Shaping a nanobody against Bordetella pertussis thymidylate kinase

The surface we are looking at is a stretch of helix, flanked by the protein's N-terminal segment and a nearby loop, where small and greasy side chains lie among charged ones. It belongs to thymidylate kinase from Bordetella pertussis, and our binder is a nanobody of 112 residues. All the structures and binding effects here are computed, and none is measured.

Here is the target: MTPRGRFITLEGVDGAGKSTHTAWMVQALRDLGLTVLATREPGGTPVGEKLRELLLSEPMALETETLLMFAARCEHVREVIAPALARGEWVVCDRFTDASYAYQGGGRQLGAARVAALEQWVHPDLQPDRTWLFDVPLDVARARLARSRQLDRFEREEDAFFERTRAAYHERARSSDGRIRIIDSSRPLEVVRAQLDSEVRELVAQAA

And here is the starting nanobody: EVQLVESGGGLVQAGGSLRLSCVASGITIGSSIMAWYRQPPGNERDWVATIFGSGAKYADSVKGRFTVSRDNAKNTLYLQMNSLEPEDTATYYCWDWSSDIWGQGTLVTVSS

In silico complex, binder last:
């Protein structure tokens, strides 16, 4: 039997340490003998990379931002993710639809229902097999903001955005039936890496 | 319980055509990642084609000759195989990524 490819996603608020671990996790899977496609969102396709540039450079309405994120995702799933999984390859994707629930749904207050409607349209039968959510306490973010002291109202909105985004990520994890694993990335690197190594090996053993 | 049942295999002369069917039960195939694989005699199972949403992808060896499609009302996946060559001789399987369920296969034999 040809092994079923696994769909893995990496999530977290900016500064949560996700980027520190991405290359390591891809290599850890490859060291275990797996063919791994590493990709990211928004992006991962020629159209998706152009949409990423647009999303980063242009102010736009929240609904437009959300639709463009899902447009990039639609192309990405169709052209990259689904074909790789169907060929038995493992996919590690830096952010996916959980990020839209967190950032647009929670942080930007679009609401989960509108994100869910787009998810149902774009990829109703595709869910990650495992998501690692890199999490940092708000206290660290507040300590950084306390050092600035320049824009208290903007700092409170920044905190409120982080709080809503983090809360939405945690709600996704709570309702995921174990698909989303929270990683306390405030801990020392070697502790985080030991946990990740153990969880990667567990996932690979379950897939065998 | 998910089940996939292939049919439509048989003996065909080189240059001929066949249409394989895969009837699904226990899943709705409309937006699933589904694929056709084939296993030539004495060889490993090879990827042939994938369908997801309105899109399809093909192995280089079958591109332009094979077409994958589905009929959501019949919950059925199809593989139209044209311009068959002896190298296409294999047992053909349909597969659903989400459930990791394989059909039992249907044999296609292409005579020279």
């Amino acid at each position: 039997m040809t092994p079923r490819g696994r769909f893995i996603t990496l999530e977290g608020v900016d500064g949560a340490g996700k980027s520190t671990h991405t290359a390591w996790m891809v290599q850890a899977l490859r060291d275990l003998g797996l063919t791994v496609l590493a990709t990211r969102e928004p992006g991962g396709t020629p159209v998706g990379e152009k949409l990423r540039e647009l999303l980063l450079s242009e102010p736009m309405a929240l609904e437009t931002e959300t639709l463009l994120m899902f447009a990039a995702r639609c192309e990405h799933v169709r052209e990259v993710i689904a074909p790789a999984l169907a060929r038995g390859e493992w996919v590690v994707c830096d952010r996916f639809t959980d990020a839209s629930y967190a950032y647009q749904g929670g942080g930007r207050q679009l609401g989960a229902a509108r994100v869910a409607a787009l998810e149902q349209w774009v990829h109703p039968d595709l869910q990650p097999d495992r998501t690692w959510l890199f999490d940092v306490p708000l206290d660290v973010a507040r300590a950084r903001l306390a050092r600035s002291r320049q824009l208290d109202r903007f700092e409170r909105e920044e905190d409120a955005f982080f709080e809503r985004t983090r809360a939405a990520y945690h709600e996704r994890a709570r309702s995921s039936d174990g698909r989303i694993r929270i990683i306390d990335s405030s801990r020392p690197l070697e502790v985080v890496r030991a946990q990740l190594d153990s969880e990667v090996r567990e996932l690979v053993a379950q897939a065998a | 319980e998910v089940q996939l049942v292939e049919s439509g295999g048989g003996l065909v002369q080189a240059g001929g055509s066949l249409r394989l069917s895969c009837v699904a039960s226990g899943i709705t195939i409309g937006s699933s990642i589904m694929a056709w694989y084939r296993q030539p005699p004495g060889n490993e199972r090879d990827w042939v084609a994938t369908i997801f949403g309105s899109g399809a992808k093909y192995a280089d060896s079958v591109k332009g000759r094979f077409t994958v499609s589905r009929d959501n009302a019949k919950n059925t996946l199809y593989l139209q195989m044209n311009s068959l060559e002896p190298e296409d001789t294999a047992t053909y399987y349909c597969w659903d990524w989400s459930s990791d369920i394989w059909g039992q296969g249907t044999l296609v034999t292409v005579s020279s």

Numbering is sequential along each chain, with no antibody scheme. Mutations are always in the binder, and each mutant is compared with the parent sequence, meaning the best design so far.

At the outset, the binder's CDR2 and framework lie along the target helix spanning Val77 to Arg87. CDR1 reaches that helix and the target's Asp125, while CDR3 lies against the target's Arg4 and its surroundings.

We begin with S31M, F52Y and D100F. Ser31 hydrogen-bonds to the target's Asp125, Phe52 rests on its Val77, Ala82 and His123, and Asp100 touches its Arg4. The trio is predicted to diminish binding sharply, and no reliable complex emerges. Two polar partners for charged target residues vanish at once, which may be the trouble.

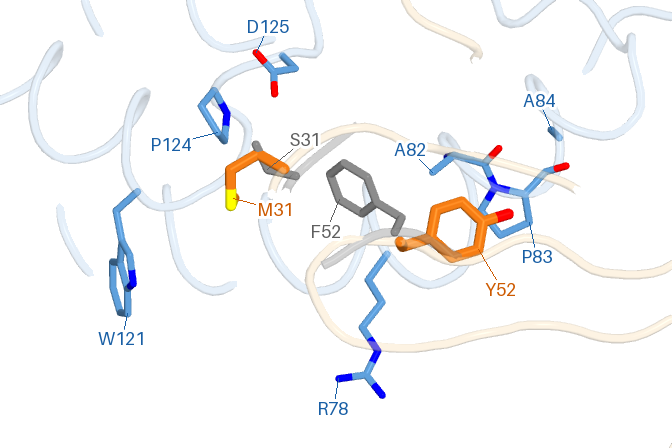
F52Y and S31M laid onto the parent's pose near target Arg78, Ala82 and Asp125, with old side chains gray, new ones orange and target residues blue. Only one of the repeated predictions is pictured each time, with dashes for its possible hydrogen bonds; the text counts only contacts that most of the models share.

Next come S98R and D100P, both in CDR3. Ser98 grazes the target's Arg4 and Asp125, and Asp100 lies against Arg4. Binding is predicted to diminish greatly, with no convincing placement for the nanobody. An arginine could repel Arg4, and proline could distort the loop.

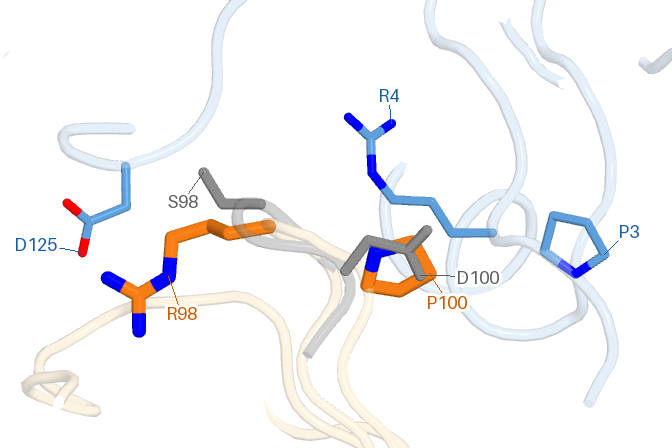
S98R and D100P beside target Pro3, Arg4 and Asp125.

K57P changes a CDR2 lysine that leans on the target's Glu79 and Pro83 and forms a salt bridge with Glu79. This is predicted to diminish binding. Proline keeps only the Pro83 contact, so the lost charge pair is the likely cost, though proline also constrains the backbone.

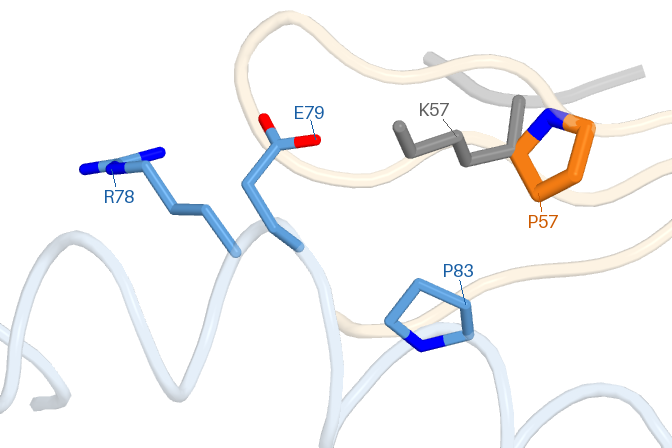
K57P with target Arg78, Glu79 and Pro83.

Now consider S31N, I33F and S99T. Ser31 bonds to the target's Asp125, Ile33 sits on its Ala82, and Ser99 has no lasting contact. The combination is predicted to diminish binding. Asn31 loses the hydrogen bond, while Phe33 spreads over the target's Ala82, Leu85, Ala86 and Leu126. Meanwhile the binder's Trp95 leaves Ala86, and its Trp97 loses a backbone hydrogen bond to Arg4. The larger ring may gain contacts at its neighbours' expense.

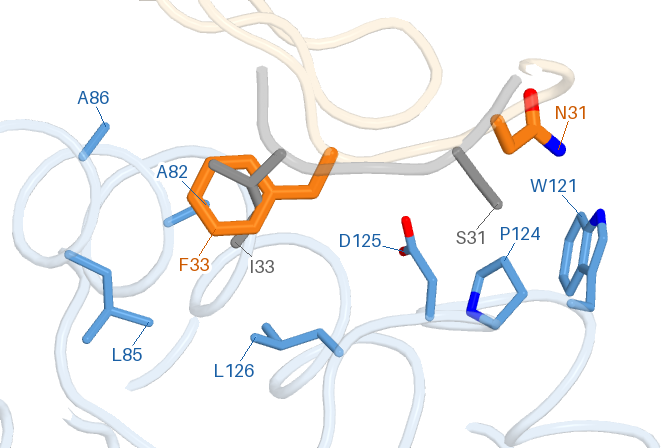
I33F and S31N near target Ala82, Leu85, Ala86, Asp125 and Leu126.

The following mutant pairs S32A with F52I. Ser32 only brushes the target's Asp125, and Phe52 covers its Val77, Ala82 and His123. The pair is predicted to boost binding and becomes the parent sequence. Ala32 hydrogen-bonds through its backbone to Asp125, Ile52 settles on the target's Arg78, Ala82 and Pro83, and the binder's Ile33 reaches Leu126. A smaller hydrophobic side chain may let the loops sit closer, but we cannot divide the credit.

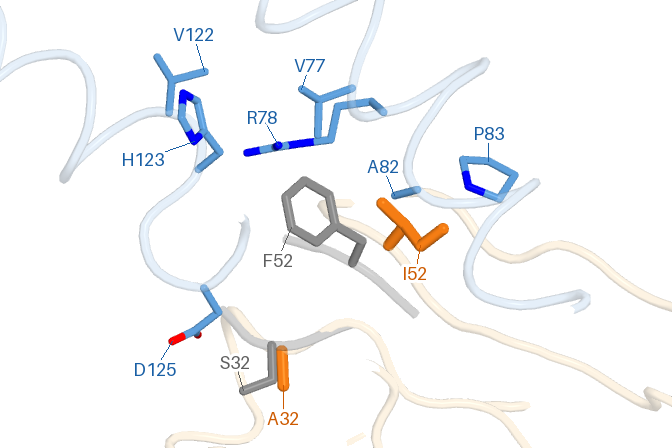
F52I and S32A near target Val77, Arg78, Ala82, Pro83 and Asp125.

On this parent we try S31N, A56T and S98R. Ser31 touches the target's Pro124 and bonds to Asp125, Ala56 makes no steady contact, and Ser98 skims Arg4 and Asp125. Here the mutations are predicted to diminish binding severely, leaving no dependable pose. Both S31N and S98R appeared in earlier setbacks, making them suspects, although neither is tested alone.

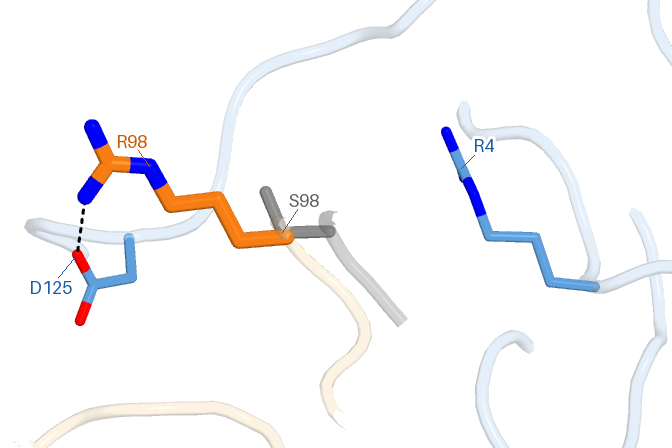
S98R beside target Arg4 and Asp125.

A32S and K57E restore the original serine and reverse a charge. Ala32 has its backbone bond to the target's Asp125, and Lys57 its salt bridge to Glu79. Together they are predicted to diminish binding drastically, and the complex becomes uncertain. The starting design accommodates Ser32, so the likelier cause is one glutamate facing another.

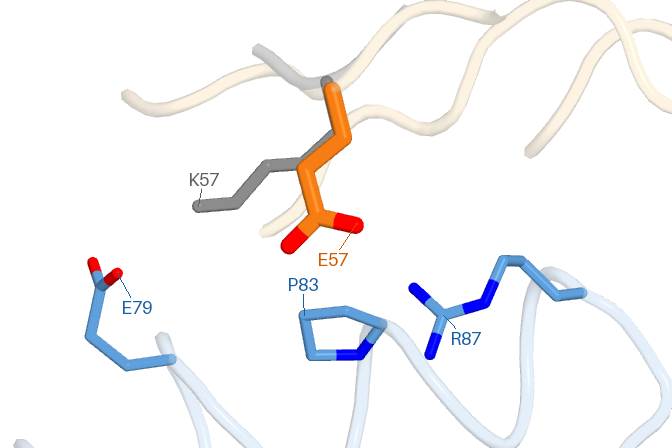
K57E laid onto the parent's pose, with target Glu79, Pro83 and Arg87.

Take I52E with D100T. Ile52 lies across the target's Arg78, Ala82 and Pro83, while Asp100 meets its Arg4. This mutant is predicted to diminish binding by a wide margin and finds no credible pose. Although Arg78 is close, a carboxylate probably suits the nonpolar Ala82 and Pro83 poorly, and Arg4 also loses an acidic neighbour.

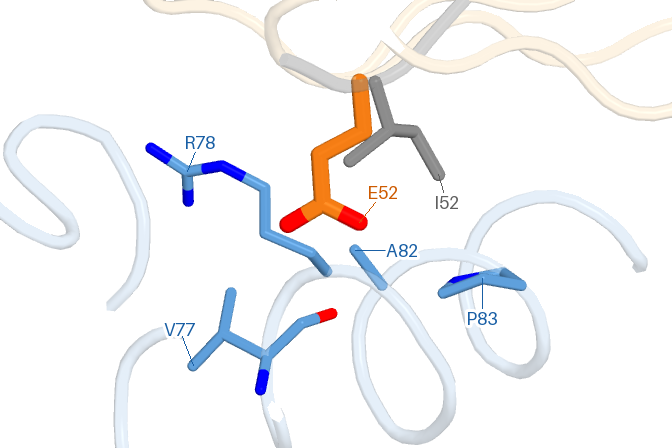
I52E laid onto the parent's pose, with target Val77, Arg78, Ala82 and Pro83.

S98A removes just the hydroxyl from a serine that lightly touches the target's Arg4 and Asp125. The change is predicted to boost binding, and we carry it forward. Alanine makes the same faint contacts, so they do not explain the gain.

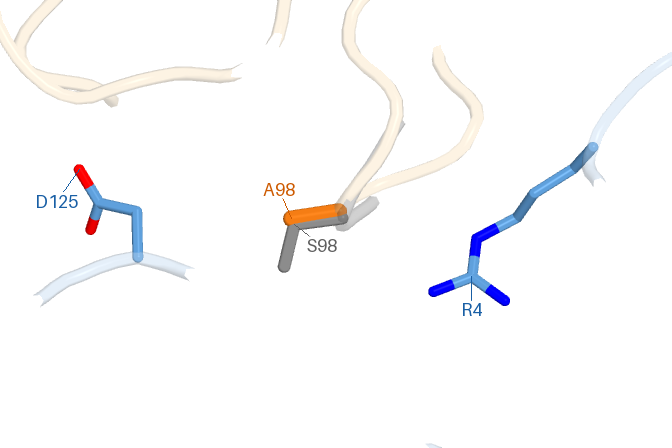
S98A beside target Arg4 and Asp125.

I33L moves a branch point in a side chain that rests on the target's Ala82, Ala86 and Leu126. It is predicted to diminish binding steeply. Leucine touches Ala82 and Leu85 instead. The binder's Ile52 trades Pro83 for Leu126, its Lys57 leans more on Glu79, and its Tyr37 loses a hydrogen bond to the backbone of Arg87. Packing here seems sensitive to shape, at least with these neighbours.

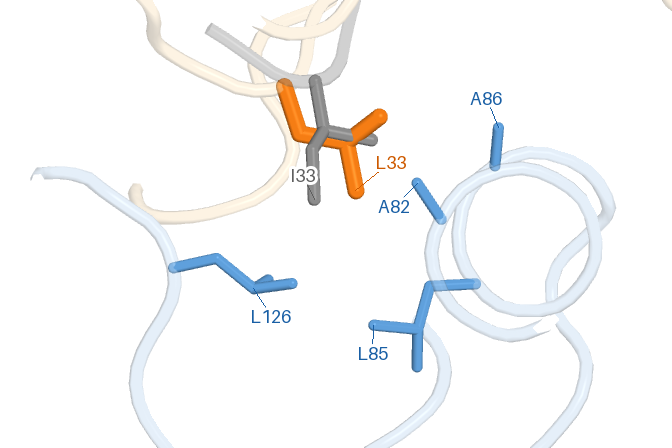
I33L with target Ala82, Leu85, Ala86 and Leu126.

We turn to G55R, W95Y and D100S. Gly55 sits at the fringe of the target's Arg78, Trp95 contacts its Arg4 and Ala86, and Asp100 also contacts Arg4. Binding is predicted to diminish heavily, with no trustworthy complex. Plausibly, the mutant weakens two supports for Arg4 while bringing a like charge toward Arg78.

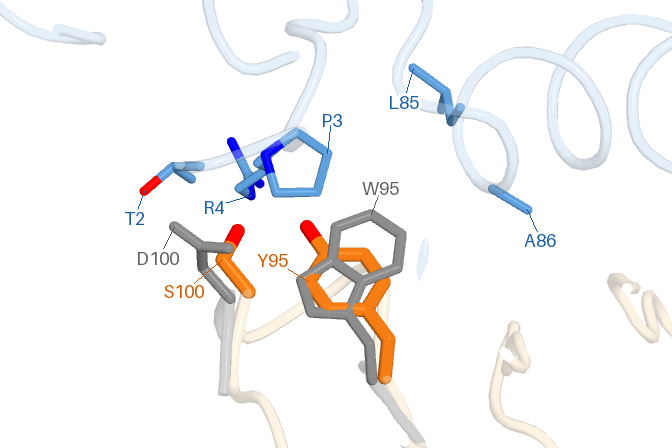
W95Y and D100S laid onto the parent's pose, near target Arg4, Leu85 and Ala86.

Another mutant combines S31V, W97V and D100H. Ser31 bonds to the target's Asp125, and Asp100 touches Arg4. Trp97 nestles among the target's Arg4, Phe7, Leu85, Leu126 and Asp129, hydrogen-bonding to Gly5's backbone and, through its own backbone, to Arg4. These changes are predicted to diminish binding profoundly, and no clear pose survives. Valine can neither fill an indole's space nor donate its hydrogen bond, making W97V a strong suspect among the three.

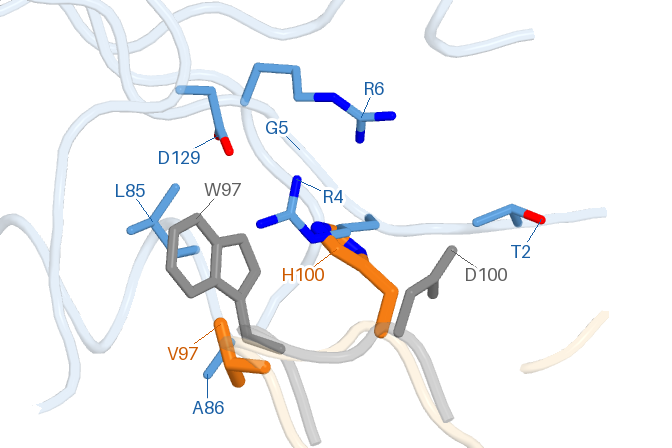
W97V and D100H laid onto the parent's pose, near target Arg4, Gly5, Leu85 and Asp129.

I33P, S54V and W95Y span all three CDRs. Ile33 covers the target's Ala82, Ala86 and Leu126, Ser54 hydrogen-bonds to its Arg78, and Trp95 meets Arg4 and Ala86. The set is predicted to diminish binding greatly, again without a settled pose. A constrained backbone, a missing hydroxyl and a smaller ring could each contribute.

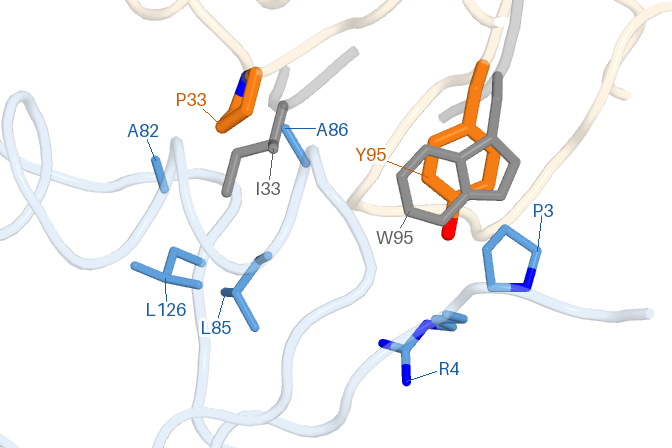
I33P and W95Y laid onto the parent's pose, near target Arg4, Ala82, Ala86 and Leu126.

S31Y alone replaces the serine that bonds to the target's Asp125. This mutation is predicted to diminish binding. Tyrosine lies against the target's Pro124 and Asp125 without making the bond, and the binder's Ile33 slips off Leu126. Apparently the hydroxyl needs to sit on a short side chain.

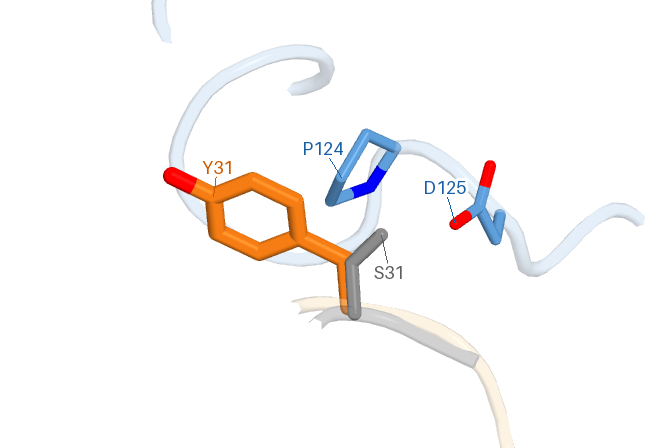
S31Y beside target Pro124 and Asp125.

Now we have I33L, T50S and A56T. Ile33 contacts the target's Ala82, Ala86 and Leu126, Thr50 rests on Ala86, and Ala56 has no regular partner. The three are predicted to boost binding, giving a new parent sequence. Leu33 keeps Ala82, Ser50 just brushes the target's Pro83 and Ala86, and Thr56 makes no steady contact. The surrounding contacts shift as they did with I33L alone, so they don't explain the reversal. Perhaps the smaller Ser50 makes room for leucine, but Thr56 could matter too. Either way, a mutation's effect depends on its company.

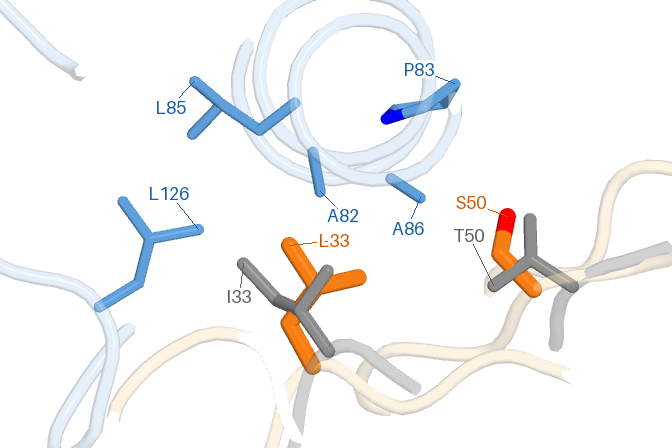
I33L and T50S near target Ala82, Pro83, Leu85, Ala86 and Leu126.

L33F and S50A revisit two of those positions, where Leu33 sits on the target's Ala82 and Ser50 skims Pro83 and Ala86. The pair is predicted to diminish binding sharply. Ala50 only grazes Ala86, while Phe33 again spreads across Ala82, Leu85, Ala86 and Leu126. As before, the binder's Trp95 loses Ala86 and its Trp97 loses the backbone bond to Arg4. Its Ser31 also lets go of Asp125. The recurring pattern suggests that phenylalanine crowds the interface.

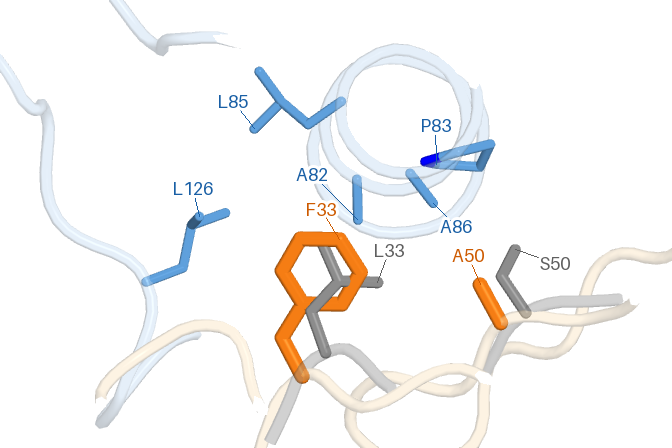
L33F and S50A near target Ala82, Pro83, Leu85, Ala86 and Leu126.

Then come L33R, G53A and G55A. Leu33 contacts the target's Ala82, and both glycines lie at the edge of its Arg78. The result is predicted to diminish binding severely, with no reliable placement. Arginine would put a charge on a nonpolar patch, and the CDR2 turn may need glycine's flexibility.

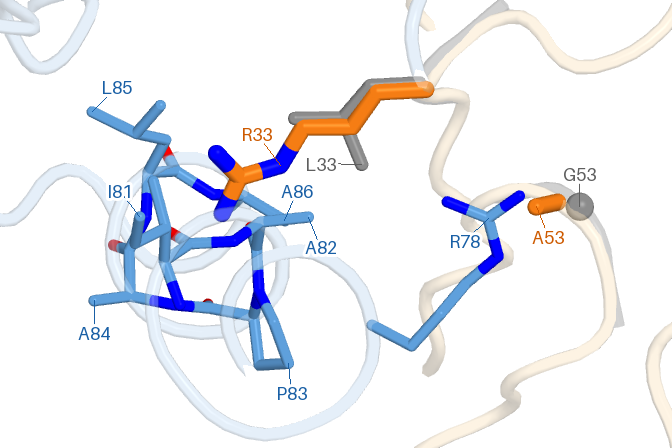
L33R and G53A laid onto the parent's pose, near target Arg78, Ala82, Leu85 and Ala86.

S54R changes a serine that, in this parent, only grazes the target's Arg78. It is predicted to leave binding essentially unchanged, so we keep the parent. Arg54 is equally peripheral, though the binder's Ile52 stops resting on Arg78. The long side chain can probably point into solvent.

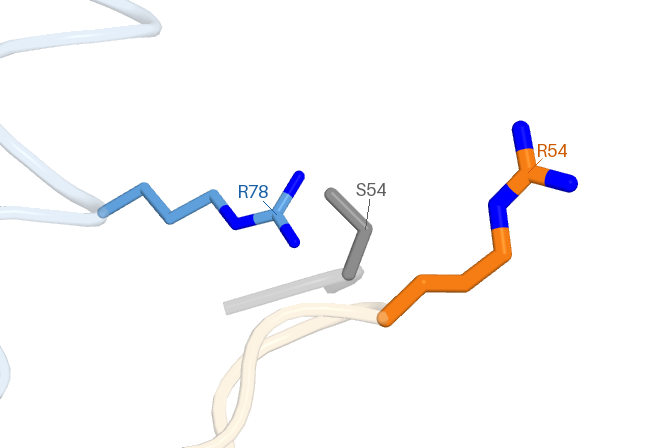
S54R beside target Arg78.

The best design therefore carries S32A, I33L, T50S, F52I, A56T and S98A. Its modelled interface is confident, and it is predicted to bind far better than the starting nanobody.

Its sequence is: EVQLVESGGGLVQAGGSLRLSCVASGITIGSALMAWYRQPPGNERDWVASIIGSGTKYADSVKGRFTVSRDNAKNTLYLQMNSLEPEDTATYYCWDWASDIWGQGTLVTVSS

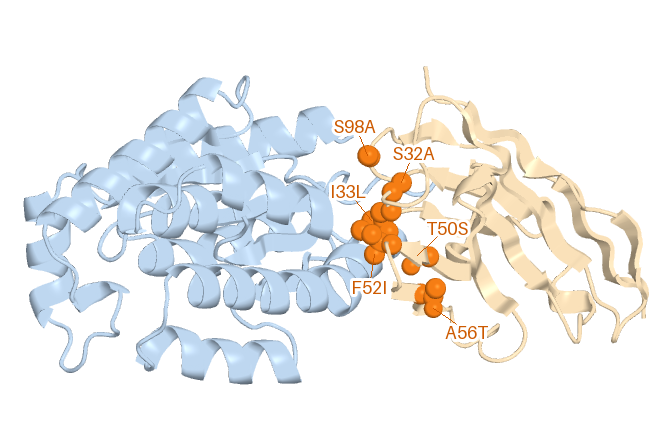
The whole final complex, with the target pale blue, the binder pale orange and side chains that differ from the start as orange spheres.

So what does this target want? Along its helix, the predictions favor medium-sized aliphatic side chains at binder positions 33 and 52, covering the target's Ala82, with Ile52 also reaching Arg78 and Leu126. Leucine at 33 is favored only in the company of Ser50 and Thr56. They favor Lys57 opposite the target's Glu79, a short hydrogen-bond donor at 31 for its Asp125, and alanine at 98. The framework helps too, with Tyr37 bonding to the backbone of the target's Ala86, Trp47 on Arg87, and Arg45 and Trp102 on Met1.

Around the target's Arg4, the predictions favor keeping Trp95, Asp100 and the extensively engaged Trp97, although these are only ever changed alongside other residues. Position 54 looks tolerant. They argue against proline or an acid at 57 and tyrosine at 31 and, less certainly, against a charge at 33 or 52, arginine at 98, and a bulky ring at 33 that adds contacts of its own while its neighbours lose theirs.